# Minibinder variants against a Wallemia glutathione S-transferase

The target is mitochondrial glutathione S-transferase 3 from Wallemia.

Target sequence: MNTTTALISLGLPQHYGWVGLAASSTFFLNVFQMLNVVKARKRANIQYPQLYADKAQIDANKDAYIFNCAQRAHMNTTESASYFLFTLLWSGLKYPQTAAALGFAWVIGRVFYTLGYSTGQPEKRSWGFLSSASFMSLGGLSAWSAIQIILEQN

Starting binder sequence: SDDPDDKMNAAVGAFMVDFMHAMFKVIMKLLGGKGKEKVYKKFKAFWQAAQDDEHMGDQLALDFDDDDWDKLDEKVMAVDYQ

Computed backbone of the complex, before any changes:
């Protein structure tokens, strides 16, 4: 029995590997964001374990504000990651191709979100609005998936 | 302007307005096309509050100014959802 046949035996749909790849790409997104923060921290000369530059540091050095922007981009992505991963993996059980496409769109959008935020002009985080649109779409699709499964059982 | 940042901001701004209007269209379809003005007033108030919230606003990255809201208002007013 090959791996694909085993996955179908467990009830995973055809093409679910793409959903898994979208989910796995979040590890590499996290690495990108960590490295972006490391770079901004070094430029601002902010020492560990300080997570965010304080007002005095920002007043003295614009690079400290950019560090906070980079850190904020990373941390708020981490804050939403569990909801993203659930809605992705759940929606993918019924709509694997759509869920995977939205998952990749979210990751790509988060790259632009991070790049925009890291300019030190927070309004430019809207460059990644594709990720917000994708996440809301996954939320809706996830709820819709659950409702359809419930209706099919009854 | 040919500045890449200005082109990016314009494209993103247009996408944001269109996405918000698409979301409103879905809501109106679910409500049978009724109560456009009342529903839009609540829709707009909700998303203005969301973009101003410390956590949701940061995540949402909507960042609409008055001009963006005016553009959305015009799209909603121009369409009969019935």
């Amino acid at each position: 029995m090959n791996t694909t046949t085993a996955l179908i035996s467990l009830g995973l749909p055809q093409h679910y590997g793409w959903v898994g790849l979208a989910a796995s790409s979040t590890f590499f997104l996290n690495v990108f964001q960590m490295l972006n923060v490391v770079k901004a921290r070094k430029r601002a000369n902010i020492q560990y374990p300080q997570l965010y530059a304080d007002k005095a540091q920002i007043d003295a050095n614009k690079d400290a504000y950019i560090f906070n922007c980079a850190q904020r981009a990373h941390m708020n992505t981490t804050e939403s990651a569990s909801y993203f991963l659930f809605t992705l993996l759940w929606s993918g059980l019924k709509y694997p191709q759509t869920a995977a496409a939205l998952g990749f769109a979210w990751v790509i959008g988060r790259v632009f979100y991070t790049l925009g935020y890291s300019t030190g002009q927070p309004e430019k985080r809207s460059w990644g609005f594709l990720s917000s649109a994708s996440f809301m779409s996954l939320g809706g699709l996830s709820a819709w998936s659950a409702i359809q499964i419930i209706l099919e059982q009854n | 302007s040919d500045d890449p940042d200005d082109k990016m901001n314009a494209a993103v701004g247009a996408f944001m307005v269109d996405f918000m209007h698409a979301m409103f269209k879905v809501i109106m379809k679910l409500l049978g096309g009724k109560g456009k003005e009342k529903v839009y007033k609540k829709f707009k108030a909700f998303w203005q509050a969301a973009q101003d919230d410390e956590h949701m606003g940061d995540q949402l990255a909507l960042d609409f100014d008055d001009d963006d809201w005016d553009k959305l208002d015009e799209k909603v007013m121009a369409v009969d959802y019935q």

Every structure and effect on binding described here is a computational prediction, not a measurement.

## Asn9Leu + Leu60Ile

Binding-wise, the Asn9Leu + Leu60Ile variant is predicted to be severely impaired. In the starting design, our first reference, binder Asn9 hydrogen-bonds to target Trp127, while Leu60 touches target Met136 and bonds through its backbone to Ser132. Leucine cannot replace the Asn9 bond, and isoleucine branches closer to the backbone. Either could matter, but the variant has no reliable placement to inspect.

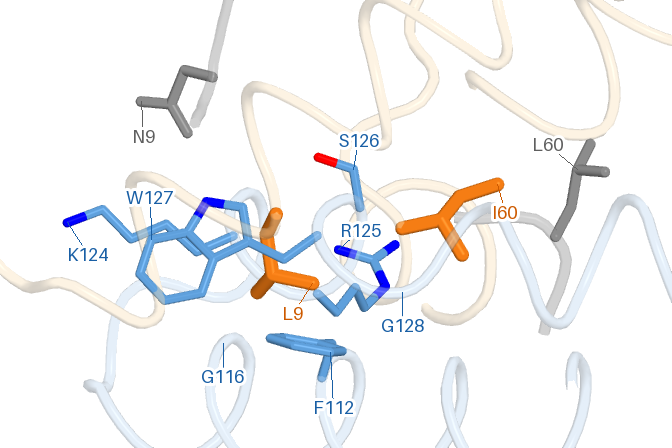
Leu60Ile and Asn9Leu laid onto the reference pose near target Arg125, Ser126 and Trp127, with old side chains gray, new ones orange and target residues blue. Dashes in these pictures mark polar contacts in a single prediction; the text counts only contacts that most of the models share.

## Asp58Pro + Ala61Leu

Upon Asp58Pro + Ala61Leu, the modelled complex forms far less readily. Binder Asp58, in helix 3, makes salt bridges with target Arg72 and Arg125 and hydrogen bonds to Asn76 and Tyr117. Ala61, in the following loop, rests against target Tyr113 and Arg125. Docking becomes uncertain, perhaps because proline removes the charge and backbone NH, or because leucine crowds the loop.

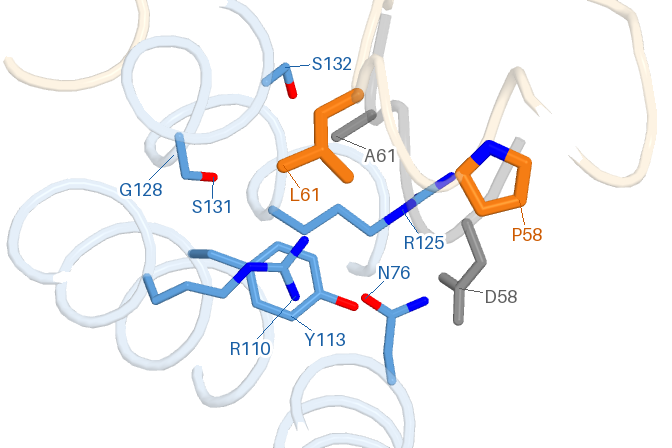
Asp58Pro and Ala61Leu with target Asn76, Arg110, Tyr113 and Arg125.

## Trp47Tyr + Ala61Val

Grafting Trp47Tyr + Ala61Val onto the reference greatly loosens its predicted grip. Binder Trp47, in helix 2, lies against target Met136. Tyrosine brings a hydroxyl toward this nonpolar contact, while valine adds bulk beside target Tyr113 and Arg125. No dependable pose emerges, and the two effects cannot be separated here.

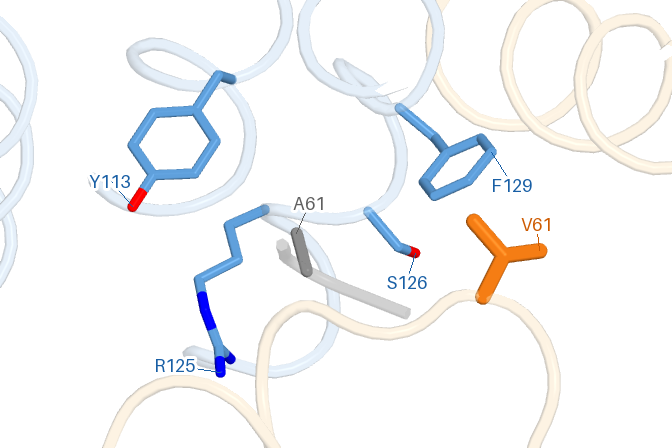
Ala61Val laid onto the reference pose beside target Tyr113, Arg125, Ser126 and Phe129.

## Met8Phe + Met16Asp

With Met8Phe + Met16Asp, the computed association deteriorates sharply. In binder helix 1, Met8 contacts target Phe112 and Trp127, and Met16 contacts Ser126 and Phe129. The variant cannot be placed with confidence. A charge against Phe129 is a plausible cost, as is a rigid ring at position 8.

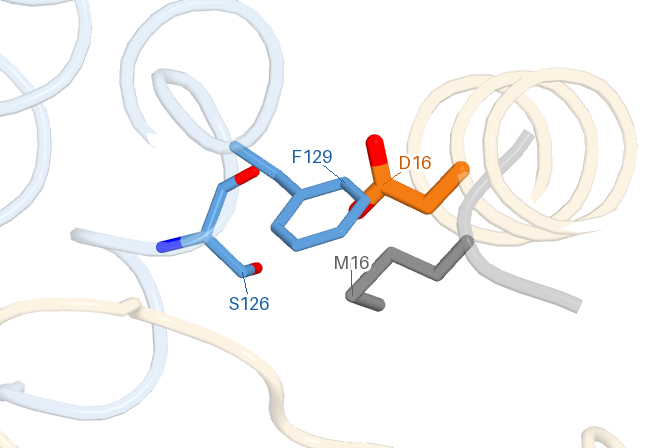
Met16Asp beside target Ser126 and Phe129.

## Asp68Gln

Asp68Gln is expected to improve binding. Neither side chain at this helix 4 position keeps steady contact with the target. Elsewhere, binder Ala61 gains a contact with target Ser126, but the contacts do not clearly explain the benefit. This variant becomes the reference.

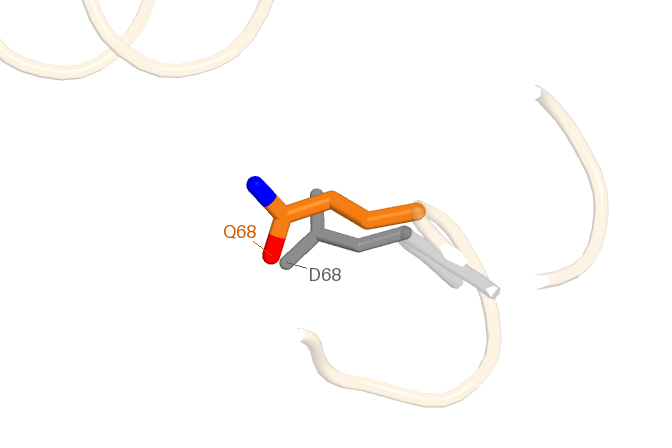
Asp68Gln, with no target residue close enough to draw.

## Asp58Ser + Leu60Phe

For Asp58Ser + Leu60Phe, predicted binding is heavily impaired. Binder Phe60 keeps the leucine's contacts with target Ser132 and Met136. Ser58 still hydrogen-bonds to target Tyr113 and Arg125, but loses the salt bridges and the links to Asn76 and Tyr117. Binder Gly57 and Gln59 also let go of target Arg125 and Asn76, respectively. This points toward position 58, although phenylalanine may contribute. The reference stands.

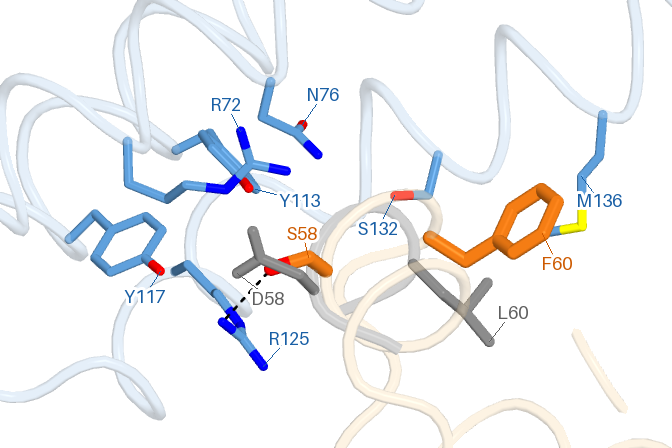
Asp58Ser and Leu60Phe with target Arg72, Asn76, Tyr117, Arg125 and Met136.

## Met16Gln + Glu74Lys

With Met16Gln + Glu74Lys, the complex is predicted to form more readily. Binder Gln16 keeps methionine's contact with target Phe129 but drops Ser126, so a long, neutral polar side chain appears acceptable here. Position 74, in helix 4, has no lasting target contact with either charge. The source of the gain is unclear, and both mutations join the reference.

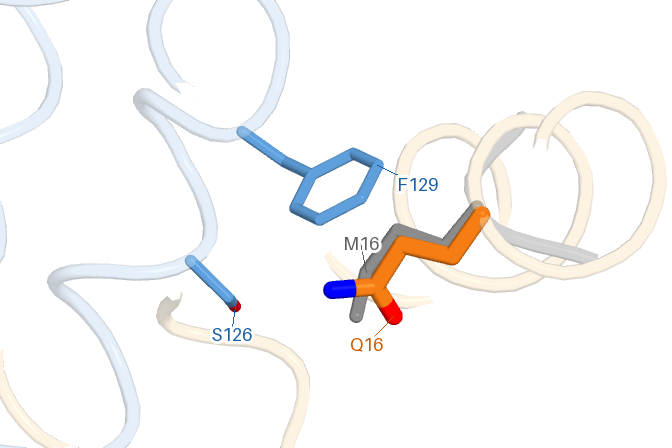
Met16Gln beside target Ser126 and Phe129.

## Asp58Gln

Introducing Asp58Gln drastically loosens the modelled grip. Binder Gln58 retains backbone hydrogen bonds to target Tyr113 and Arg125 and a bond to Tyr117, but loses the salt bridges and the Asn76 bond. Binder Gln59 also loses hydrogen bonds to target Asn76 and Arg110. This lone mutation suggests that polarity is not enough: the arginines seem to call for a short, negatively charged side chain.

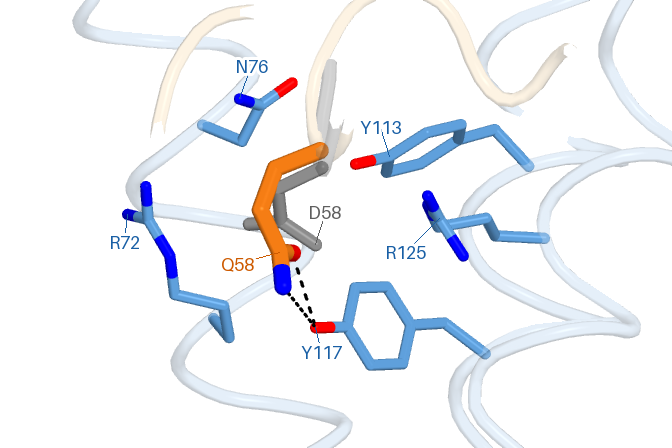
Asp58Gln among target Arg72, Asn76, Tyr113, Tyr117 and Arg125.

## Ala61Val

With Ala61Val alone, the predicted association deteriorates steeply. Binder Val61 adds target Tyr113 to alanine's contacts with Arg125 and Ser126. However, the backbones of binder Gly57 and Asp58 lose their hydrogen bonds to Arg125, and Gln59 loses its bond to target Asn76. The extra bulk probably displaces the neighboring segment, which could also account for the Trp47Tyr + Ala61Val result.

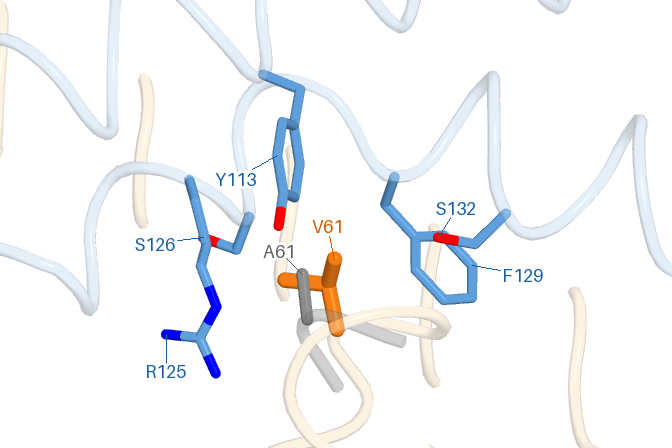
Ala61Val with target Tyr113, Arg125, Ser126, Phe129 and Ser132.

## Asn9His + Leu60Asn

Asn9His + Leu60Asn is expected to weaken binding greatly. Histidine changes the shape of the binder's hydrogen-bond partner for target Trp127, and Asn60 puts an amide where leucine met nonpolar target Met136. The pose is too uncertain to show which matters more.

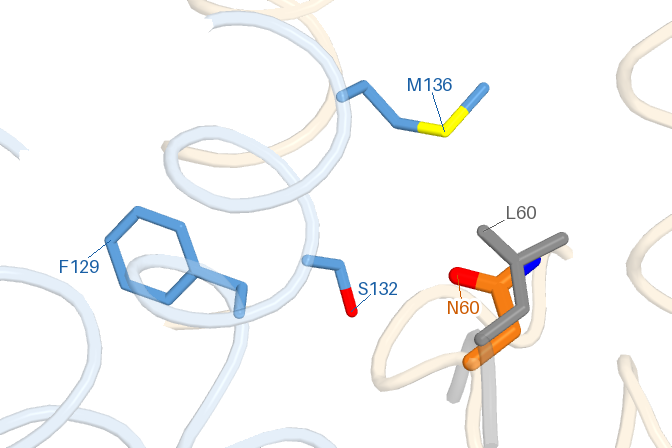
Leu60Asn near target Phe129, Ser132 and Met136.

## Ala61Glu

In predicted binding, the Ala61Glu variant is strongly impaired. Binder Glu61 gains a salt bridge with target Arg110, a hydrogen bond to Ser132 and contacts with Tyr113 and Phe129. Its neighbors pay: Gln59 loses its backbone bond to target Ser132, Leu60 leaves Met136, and Asp63 loses its salt bridge with Arg125. As with valine, a larger residue seems to disrupt more than it adds.

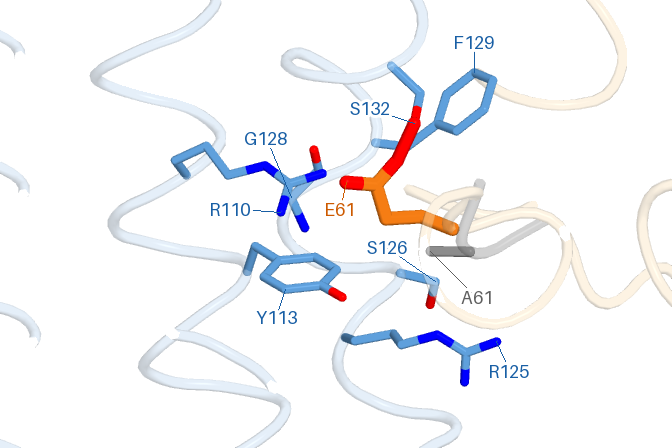
Ala61Glu with target Arg110, Tyr113, Arg125, Phe129 and Ser132.

## Gln59Glu + Ala61Ser

Upon Gln59Glu + Ala61Ser, the computed complex forms less readily. Binder Ser61 keeps alanine's contacts. Glu59 trades glutamine's hydrogen bonds with target Arg110 for a salt bridge and reaches Ser80 and Phe135, but abandons Asn76, as does binder Asp58. Losing Asn76 may outweigh the new charge pair, though neither mutation is isolated. The reference is unchanged.

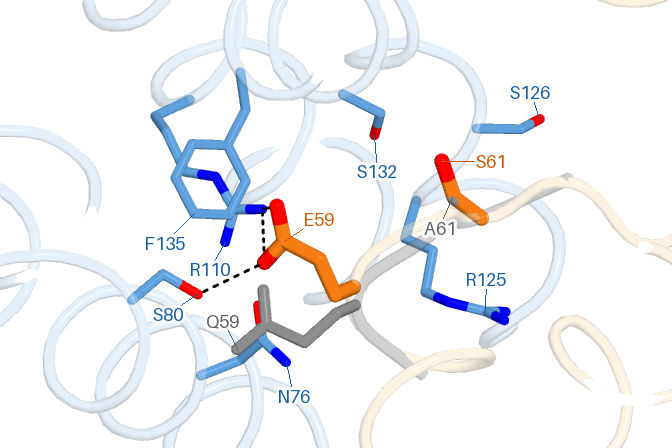
Gln59Glu and Ala61Ser with target Asn76, Ser80, Arg110, Arg125 and Phe135.

## Phe19Leu

Placing Phe19Leu in the reference loosens its predicted hold considerably. Binder Phe19 spans target Phe129, Ala133 and Met136, whereas leucine reaches only Phe129 and Leu130. Binder Met20 and Met23 now touch Phe129, and Gln16 bonds to the target Ser126 backbone. Meanwhile, binder Asp5 and Asn9 lose target Trp127, and Asp5 also loses Lys124. The ring appears to keep all of helix 1 seated.

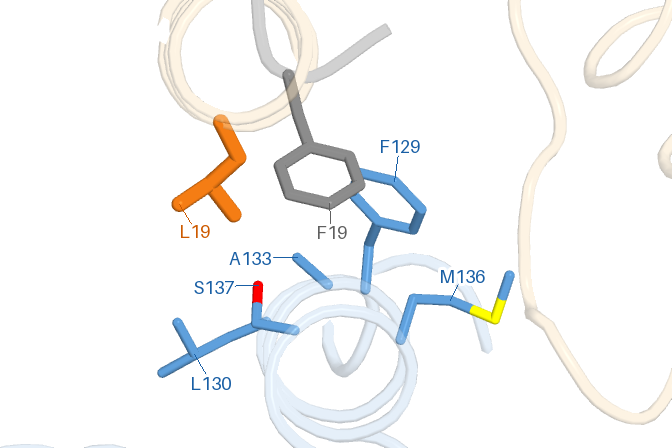
Phe19Leu with target Phe129, Leu130, Ala133 and Met136.

## Gly35Asp + Trp47Phe

With Gly35Asp + Trp47Phe, the modelled association improves. Binder loop position 35 makes no persistent target contact before or after, and Phe47 meets target Met136 as tryptophan did. A smaller aromatic ring seems sufficient, but the contacts do not reveal which mutation helps. Both are carried into the new reference.

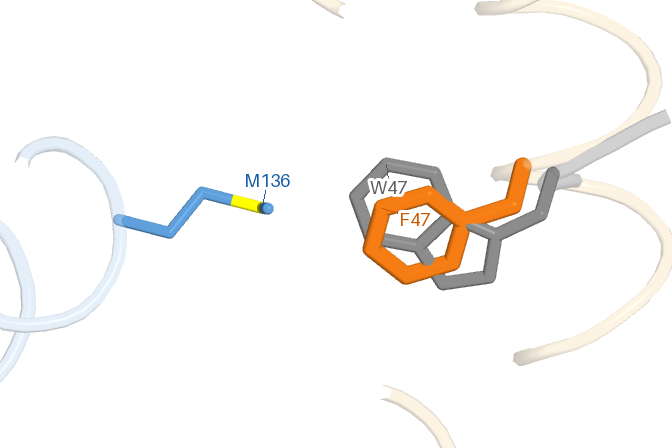
Trp47Phe beside target Met136.

## Asp5Glu + Gln16Met

Asp5Glu + Gln16Met is expected to weaken binding. Binder Glu5 preserves the salt bridge with target Lys124 and the contact with Trp127. Met16 regains target Ser126, while binder Val12 and Ala61 lose it and Ala61 picks up Tyr113. This reshuffling fits a preference for Gln16, but the longer acid at position 5 could equally be responsible. Neither mutation is kept.

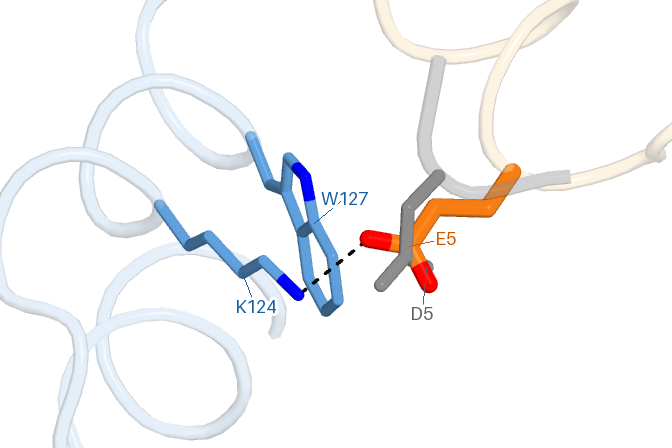
Asp5Glu with target Lys124 and Trp127.

## Met8Trp + Asp58Met

Binding of the Met8Trp + Asp58Met variant is predicted to be badly impaired. Binder Trp8 still touches target Trp127, but Asp5 and Val12 no longer do. Met58 lies against target Arg72 and Tyr117, with only its backbone bond to Tyr113 left of the polar network. Binder Gln59 gains a bond to target Ser80, and Phe47 loses Met136. The missing charge is a likely cause, possibly compounded by tryptophan's bulk.

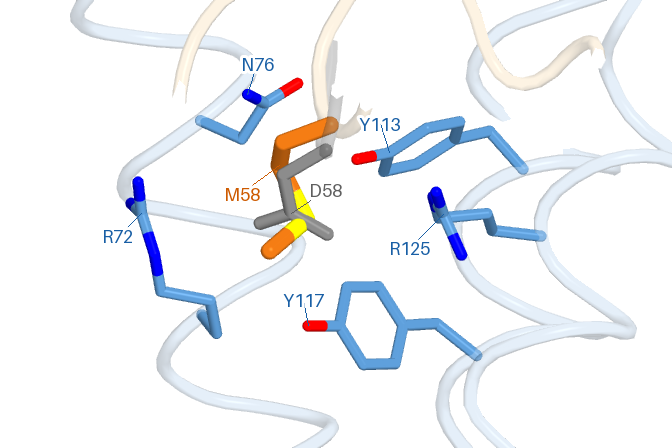
Asp58Met among target Arg72, Asn76, Tyr113, Tyr117 and Arg125.

## The final design

The best design is the reference reached with Gly35Asp + Trp47Phe, which also carries Asp68Gln and Met16Gln + Glu74Lys. Its interface is confidently modelled, and its predicted binding is far better than the starting design's.

Final binder sequence: SDDPDDKMNAAVGAFQVDFMHAMFKVIMKLLGGKDKEKVYKKFKAFFQAAQDDEHMGDQLALDFDDDQWDKLDKKVMAVDYQ

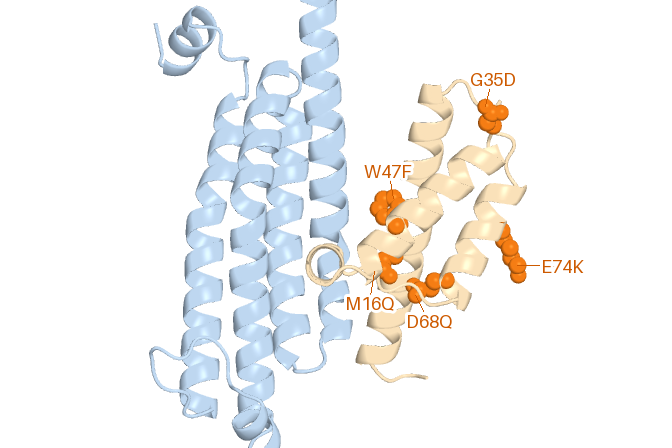
The final complex, with the target pale blue, the binder pale orange and side chains that differ from the start as orange spheres.

## What the target wants from a binder

The predictions favor a polar anchor in and just after binder helix 3. Asp58 pairs with target Arg72 and Arg125, Gln59 bonds to Asn76 and Arg110, Leu60 meets Met136, and Asp63 pairs with Arg125. Position 61 should stay small, preferably alanine.

They also favor nonpolar cover for target Phe129, Ala133 and Met136, with binder Phe19 at its center and Phe15, Met23, Phe47 and Leu62 around it. Neutral Gln16 is accommodated beside Phe129. Toward the start of helix 1, binder Met8, Val12 and the Asn9 amide meet target Trp127, while an acid at position 5 pairs with Lys124.

The changes to avoid are removing the charge at 58, adding bulk at 61 and replacing the ring at 19 with leucine. New contacts do not appear to compensate for disturbing these anchors. The predicted gains all come from variants that leave them intact and include a mutation away from the interface.